Shaping a minibinder to the surface of a CULT domain

How does a small helical protein hold on to a surface that mixes broad aromatic rings with polar loops and scattered charges? Rings need covering, yet any polar group that gets covered gives up water and needs a new partner. That is the problem posed by our target, a CULT domain-containing protein from a Gammaproteobacteria bacterium.

Here is the target sequence: MSTANIETVTDLEEFVELTPTRPRKLVVCLQCRHHLADADDALFVDGLHEFELTNPHGIVHKFRCFRDALGCAIEGRPTAADTWFPGHTWRLASCGNCRTHLGWFFESEKSFYGLLTIKTTVTSLDEYTGST

And here is the starting binder, 69 residues long: NNNMTEEEMREMMKEIVDERYEEIKEDYPELVEKIFEIAKEVLKKMVEEEEEPDEEEFREMFKQRLYKP

The two are predicted to dock like this:
């Protein structure tokens, strides 16, 4: 879509899907494509949206931060042990549909999710629903 | 399952690690045996605290130990 006048674009959109709107982007489970989060819920924590951090076993985790990930199930009891984010407890976050490990729920006054980049993918709303 | 065989433990850990097992095996080959050692340590701790450890409790403790931040 060009940068044409918005009113003009709106008039043409009603006729056909010739002028796609900016598709809403969804974060989905790579394994089962369950809707996990909206891209618009992306969050900056300590100035970063993406983190690449190593856990005590030497596993490197690359994840993106979200203020909400309603498609996730939160597992276990909260603990501050080994947390990457001081002041936050954490619990494992899994896919609410297929239960694969997706990352963590970090809980504090300002809680957030960290979702693993290798376990998730981004898709447009149109592709997710099969709309043309 | 105080007396799980090594083979049974490896199969359980593969199930718990899910599709990430092949990724870990390829990218972090030394970690495969460490994952198995983590599973043995979790089971040993559970037996020390309980006489008959529950499989679901083991799965939760193992996942939490393996994927802790």
């Amino acid at each position: 879509m060009s940068t044409a006048n918005i009113e003009t674009v709106t008039d043409l959109e009603e006729f056909v899907e010739l002028t796609p709107t900016r598709p809403r982007k969804l974060v989905v489970c790579l394994q089962c494509r369950h809707h996990l989060a909206d891209a618009d819920d992306a969050l900056f924590v300590d100035g970063l949206h993406e983190f690449e951090l190593t856990n005590p076993h030497g596993i490197v985790h690359k994840f993106r931060c979200f203020r909400d990930a309603l498609g996730c199930a939160i597992e276990g009891r909260p603990t501050a042990a080994d947390t990457w984010f001081p002041g936050h407890t954490w619990r494992l976050a899994s896919c609410g549909n297929c239960r694969t490990h997706l990352g963590w729920f970090f809980e504090s006054e300002k809680s957030f999710y960290g979702l693993l980049t290798i376990k998730t993918t981004v898709t447009s709303l149109d592709e997710y629903t099969g709309s043309t | 399952n105080n007396n799980m065989t090594e083979e049974e433990m490896r199969e359980m850990m593969k199930e718990i690690v899910d599709e990430r097992y092949e990724e870990i095996k390829e990218d972090y080959p030394e970690l495969v045996e460490k994952i198995f050692e983590i599973a043995k340590e979790v089971l040993k701790k559970m037996v020390e605290e309980e006489e008959e450890p529950d499989e679901e409790e083991f799965r939760e403790m193992f996942k939490q130990r393996l994927y802790k931040p």

All the structures and outcomes that follow are computed by a model, so they are plausible but untested by experiment.

At the outset, the binder's first helix lies against target Ile118 and Lys119, and its second against target His57 and Ile59. Its third helix ends in a short tail that reaches target Trp84 and Trp90. Each candidate is made from, and compared with, the best design so far, which we call the baseline.

We begin with tyrosine in place of Asp18, tryptophan in place of Tyr28 and tryptophan in place of Pro69. Predicted affinity decreases. In the baseline, Asp18 hydrogen-bonds to target Thr100, Tyr28 rests on target Val60, and Pro69 sits against target Trp84 and Trp90. Every swap adds bulk, so crowding is possible, but the model cannot place this candidate reliably enough to tell.

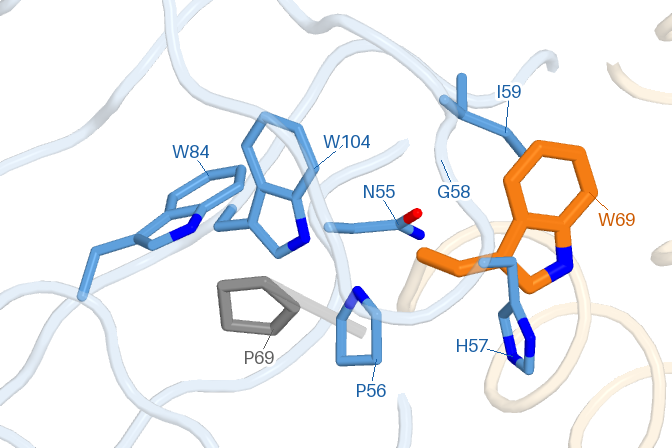
Tryptophan in place of Pro69, overlaid near target Asn55, His57, Trp84 and Trp104, with the old side chain gray, the new one orange and the target blue. Each close-up shows one of several predicted models, with close polar atoms joined by dashes; a bond that most other predictions lack is treated as absent in the text.

Next come asparagine in place of Asp18, leucine in place of Tyr67 and isoleucine in place of Pro69. By the model, this candidate is less likely to bind. The binder loses the aromatic ring that meets target His61 and His101, along with the proline ring at its tip. Branched side chains may fit these flat partners less well, although their new positions are uncertain.

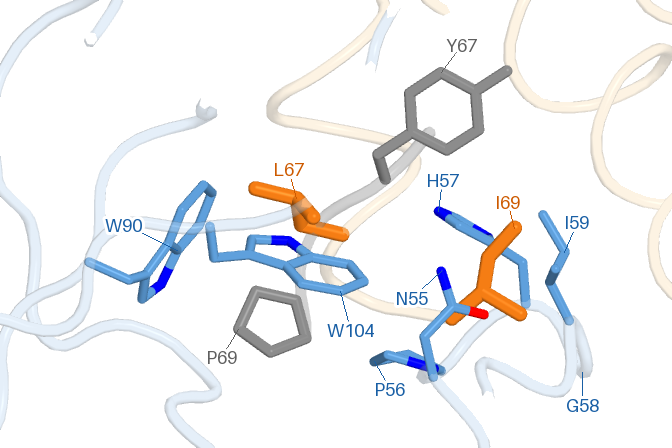
Isoleucine in place of Pro69 and leucine in place of Tyr67, overlaid near target Asn55, Trp90 and Trp104.

On the first helix, arginine in place of Glu19 and methionine in place of Glu23 are together predicted to be damaging. Glu19 forms a salt bridge with target Lys119, and Glu23 touches target Ile118. Arginine would turn that attraction into repulsion, a reasonable suspicion that we have no dependable structure to check.

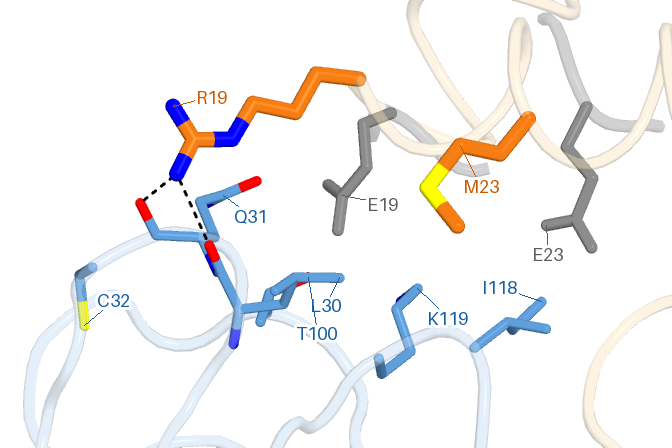
Arginine in place of Glu19 and methionine in place of Glu23, beside target Thr100, Ile118 and Lys119.

Now take lysine in place of Ile38, methionine in place of Gln64 and arginine in place of Pro69. Predicted affinity decreases sharply. Ile38 normally leans on target His57, while Gln64 and Pro69 share target Trp90. Bringing charges into packed positions may carry a heavy cost in lost hydration, but the model offers no clear arrangement for this complex.

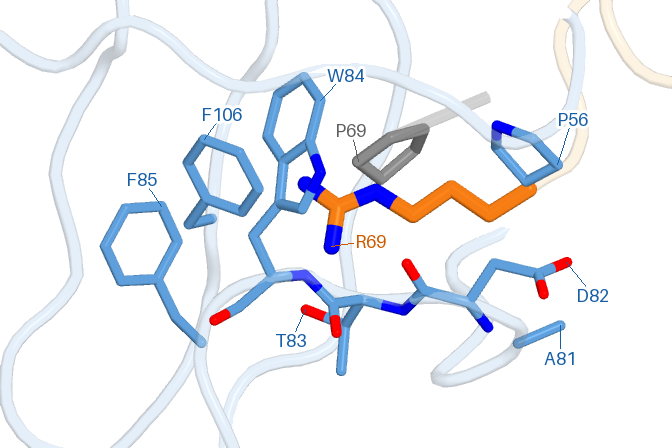
Arginine in place of Pro69, superimposed near target Asp82, Trp84 and Phe106.

Another candidate has leucine in place of Ile38, tyrosine in place of Leu66 and phenylalanine in place of Tyr67. It is inferior by the score. These swaps reshape the side chain on target His57, enlarge the one on target Ile59, and remove a hydroxyl from the ring by target His61 and His101. With the binding geometry unresolved, we cannot say which matters.

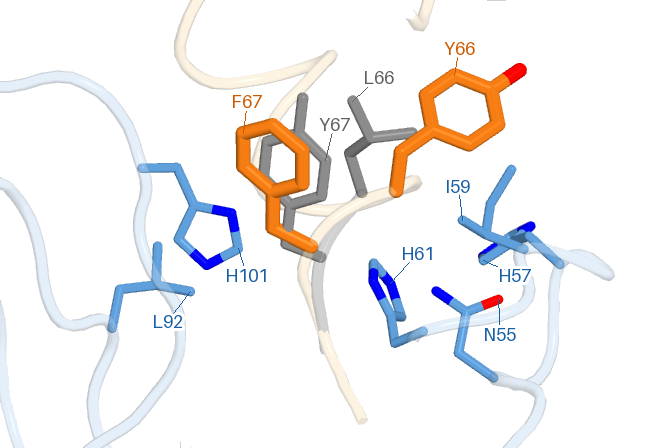
Phenylalanine in place of Tyr67 and tyrosine in place of Leu66, with target Ile59, His61 and His101.

With leucine in place of Gln64 and phenylalanine in place of Pro69, predicted affinity decreases. Both original residues touch target Trp90, and greasier neighbors might seem to suit a tryptophan. Yet no trustworthy fit emerges, suggesting that hydrophobicity alone is not enough here.

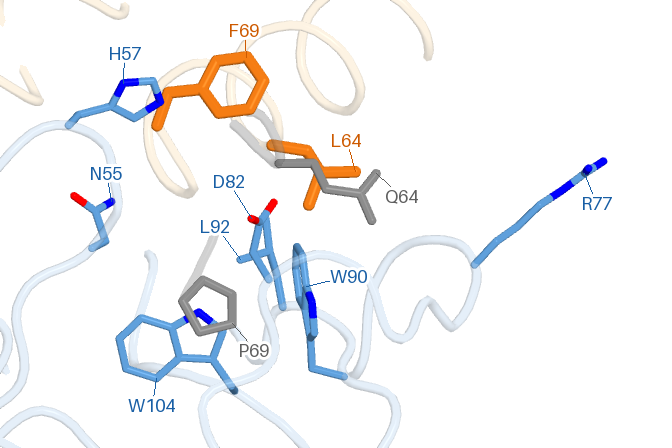
Phenylalanine in place of Pro69 and leucine in place of Gln64, overlaid near target Trp90, Leu92 and Trp104.

What about threonine in place of Lys34 and aspartate in place of Pro69? The pair is predicted to be damaging. Threonine may be too short to reach target His57 as lysine does, and a carboxylate is a poor match for tryptophan faces. Both ideas are inferences, since the candidate's placement is in doubt. The starting design remains our baseline.

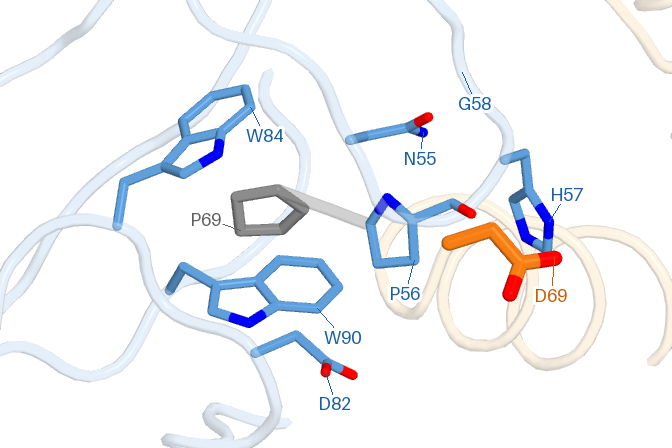
Aspartate in place of Pro69, superimposed near target Asp82, Trp84 and Trp90.

Consider aspartate in place of Glu23 and glycine in place of Ala39. Predicted affinity increases, and both swaps are carried forward. The shorter acid still touches target Ile118, while position 39 has no lasting contact before or after. The gains appear elsewhere: binder Arg20 meets target Leu116, binder Ile24 meets target Ile59, and binder Glu60 hydrogen-bonds to the backbone of target Gly76. Perhaps the helices settle more comfortably, though neither swap can take the credit alone.

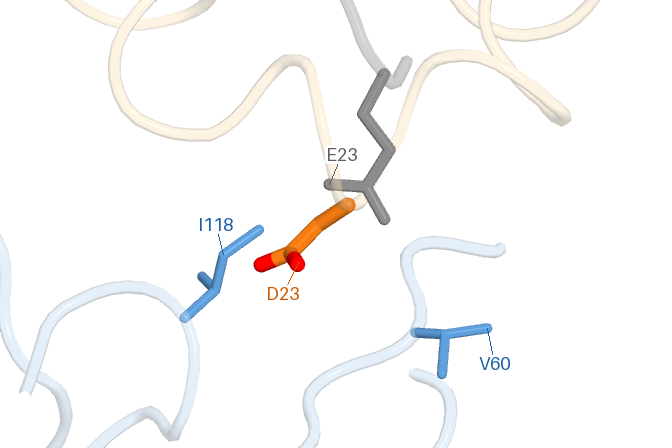
Aspartate in place of Glu23, overlaid beside target Val60 and Ile118.

On this baseline, we try isoleucine in place of Lys14 and threonine in place of Lys68. The result is less likely to bind, by the model. Position 14 has no steady partner either way. Lys68, however, lies along target Pro56, His57 and Trp90 and pairs with target Asp82. Threonine keeps only the contact with target Pro56 and a backbone hydrogen bond to target Asn55. The binder also shifts, and its Arg20 lets go of target Val60, His61 and Leu116, so the cost may be spread across the interface.

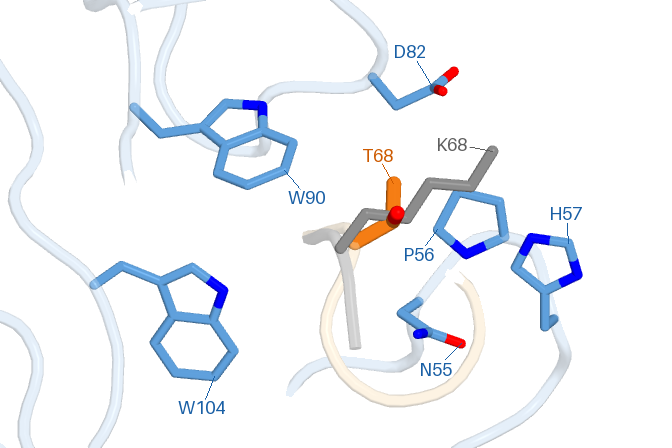
Threonine in place of Lys68, among target Asn55, Pro56, Asp82 and Trp90.

Then we have phenylalanine in place of Arg20, valine in place of Ile24 and asparagine in place of Glu50. This candidate is superior by the score and becomes the baseline. None of the new side chains holds the target, so the earlier contacts of Arg20 and Ile24 disappear. Instead the binder moves, its Asp27 forming a salt bridge with target Lys119 and its Tyr28 settling on target Ile59. Other contacts go, including the hydrogen bond from the backbone of binder Leu66 to target Asn55. The new seating apparently outweighs these losses.

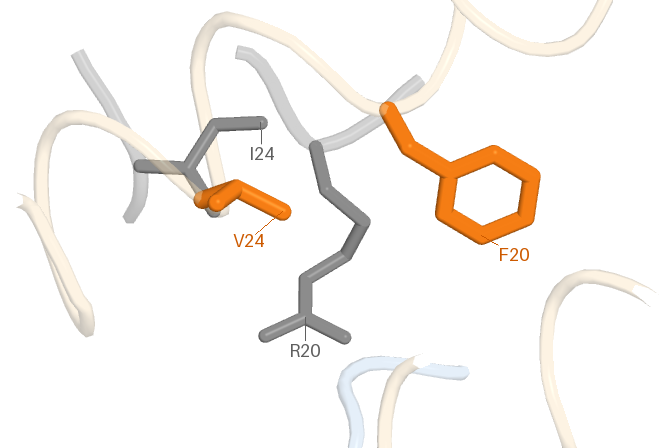
Phenylalanine in place of Arg20 and valine in place of Ile24, overlaid, with no target residue near enough to draw.

Suppose we put glutamate in place of Lys34, asparagine in place of Glu60 and histidine in place of Lys68. The combination is predicted to be severely damaging. Lys34 now only grazes target His57, but Glu60 hydrogen-bonds to the backbone of target Arg77, and Lys68 still pairs with target Asp82. Disturbing those polar links together may be responsible, though the model leaves the new contacts undetermined.

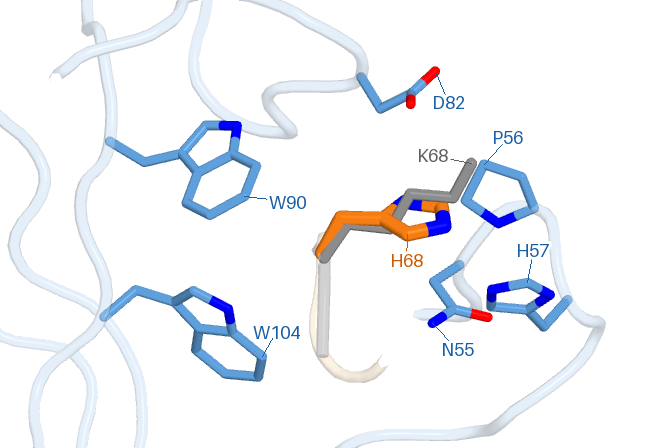
Histidine in place of Lys68, near target Pro56, His57, Asp82 and Trp90.

The next candidate carries aspartate in place of Glu26, threonine in place of Asp54 and threonine in place of Lys68. These are predicted to be advantageous, and all three enter the baseline. Positions 26 and 54 make no persistent contact. This time Thr68 keeps target Trp90 as well as Asn55 and Pro56, and it hydrogen-bonds to target Asp82. Binder Arg65 takes over the salt bridge to that aspartate, and binder Pro69 gains target Phe106, although binder Glu60 slips off target Gly76. The same threonine swap has now appeared on both sides of the comparison, so its value may depend on the binder's seating or on the accompanying swaps.

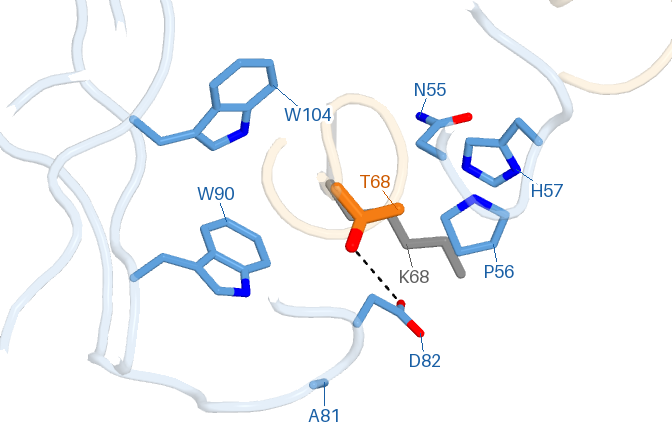
Threonine in place of Lys68, with target Asn55, Pro56, Ala81, Asp82 and Trp90.

With leucine in place of Ile38 and tyrosine in place of Pro69, predicted affinity decreases greatly. Leucine still touches target His57. Tyrosine keeps proline's neighbors, target Trp84, Trp90, Trp104 and Phe106, and adds target Leu53 and Phe85. But binder Arg65 loses its salt bridge to target Asp82. That loss may contribute, though the contacts hardly explain so large a drop. Touching more of the target does not guarantee a better design.

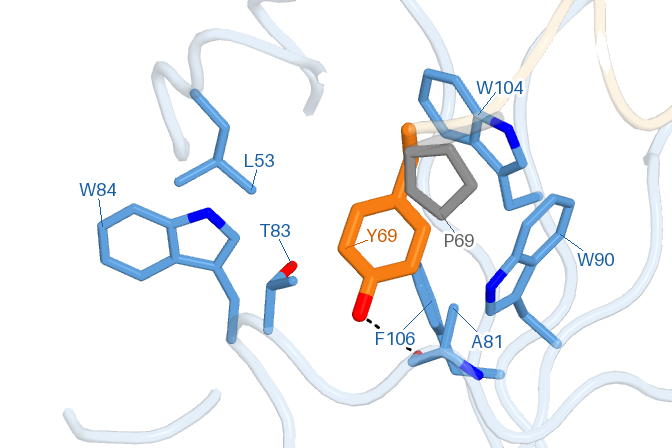
Tyrosine in place of Pro69, among target Leu53, Trp84, Trp90, Trp104 and Phe106.

Now come leucine in place of Tyr28, isoleucine in place of Glu30 and methionine in place of Tyr67. The model finds this candidate far less likely to bind. Positions 30 and 67 keep their partners, but leucine makes none of Tyr28's contacts with target Ile59, His61 and Ile118. Binder Asp27 also loses its salt bridge to target Lys119. New contacts, such as binder Asp23 with target His101, do not seem to compensate. The missing ring at position 28 is the leading suspect, though it is not tested alone.

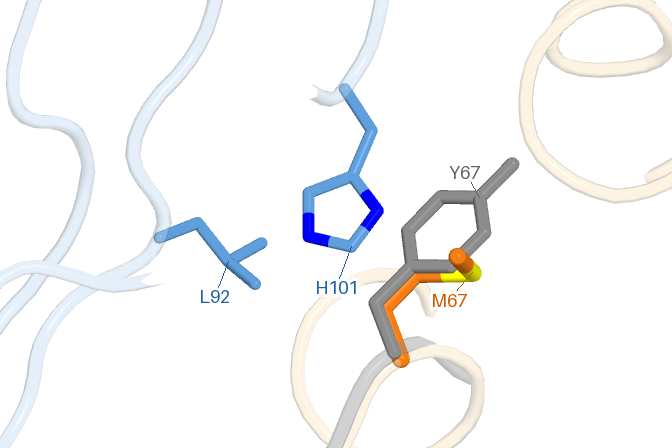
Methionine in place of Tyr67, beside target Leu92 and His101.

We turn to methionine in place of Arg65, histidine in place of Tyr67 and arginine in place of Pro69. This set is far inferior by the score. It removes the charge paired with target Asp82, shrinks the ring on target His101, and puts a long, charged side chain where proline nestles among aromatics. Any of these could unseat the tail, and the model finds no convincing way to dock it.

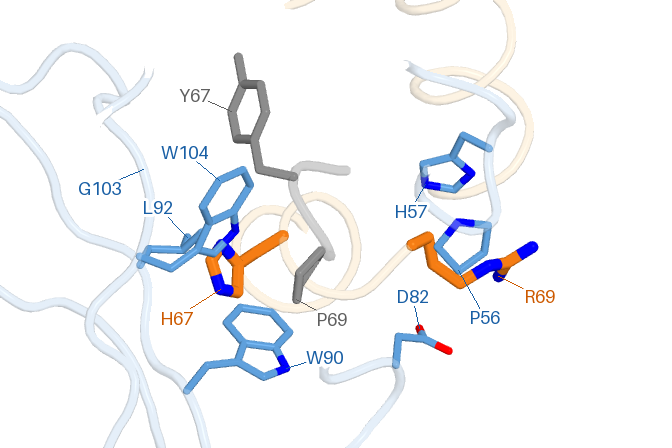
Arginine in place of Pro69 and histidine in place of Tyr67, overlaid near target Asp82, Trp90 and Trp104.

Take aspartate in place of Glu30 and tyrosine in place of Lys63. Predicted affinity decreases steeply. Glu30 rests on target Ile59, while Lys63 lies across target Leu92 and forms a salt bridge with target Glu75. Neither replacement keeps a steady contact. The binder shifts and picks up contacts elsewhere, but its Asp27 loses the bridge to target Lys119 and its Tyr28 leaves target Ile59 and His61. One or both original residues probably help hold the helices in register.

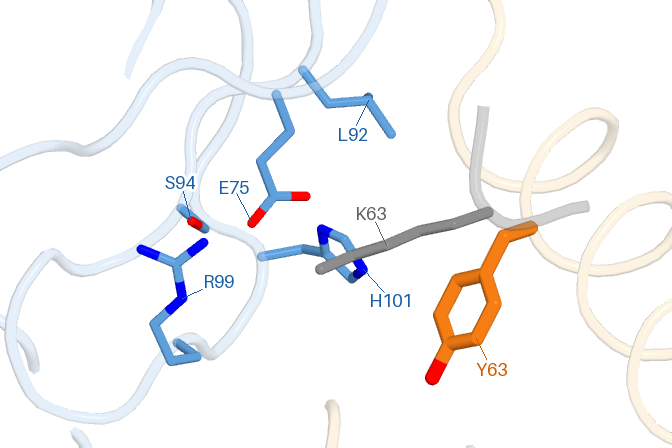
Tyrosine in place of Lys63, near target Glu75, Leu92 and His101.

The best design overall therefore has phenylalanine in place of Arg20, aspartate in place of Glu23 and of Glu26, valine in place of Ile24, glycine in place of Ala39, asparagine in place of Glu50, and threonine in place of Asp54 and of Lys68. It is far superior to the start by the score, and its interface is modelled with confidence.

Its sequence is: NNNMTEEEMREMMKEIVDEFYEDVKDDYPELVEKIFEIGKEVLKKMVEENEEPTEEEFREMFKQRLYTP

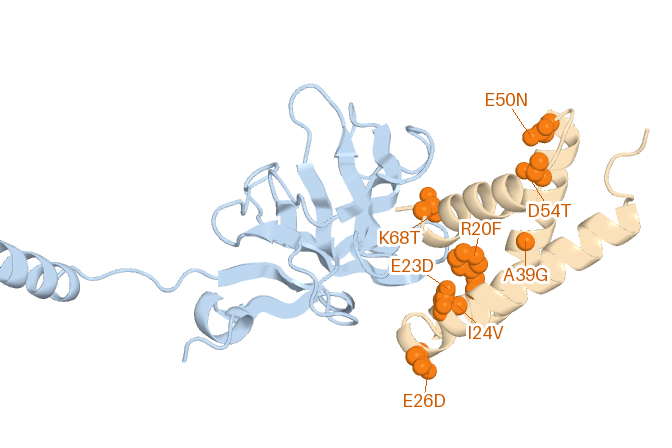
The whole final complex, with the target pale blue, the binder pale orange and the side chains that differ from the start as orange spheres.

So what does this target want? The predictions favor a compact proline at binder position 69, among target Trp84, Trp90, Trp104 and Phe106. Leading up to it, the backbones of binder residues 65, 67 and 68 hydrogen-bond to target His57, Trp104 and Asn55, respectively. The favored side chains there are tyrosine at 67, against target His101, and arginine at 65 with threonine at 68, which together satisfy target Asp82.

Farther out, the predictions favor tyrosine at binder position 28 over target Ile59, His61 and Ile118, and aliphatic side chains at 31 and 38 against target His57. They also favor an acid at 27 facing target Lys119 and a lysine at 63 facing target Glu75. They argue against bulk or charge at position 69, against replacing the tyrosines at 28 and 67, and against breaking a salt bridge without supplying another partner. Because every candidate combines swaps, these are preferences of the interface as a whole, and several of the retained swaps have no steady contact with the target at all.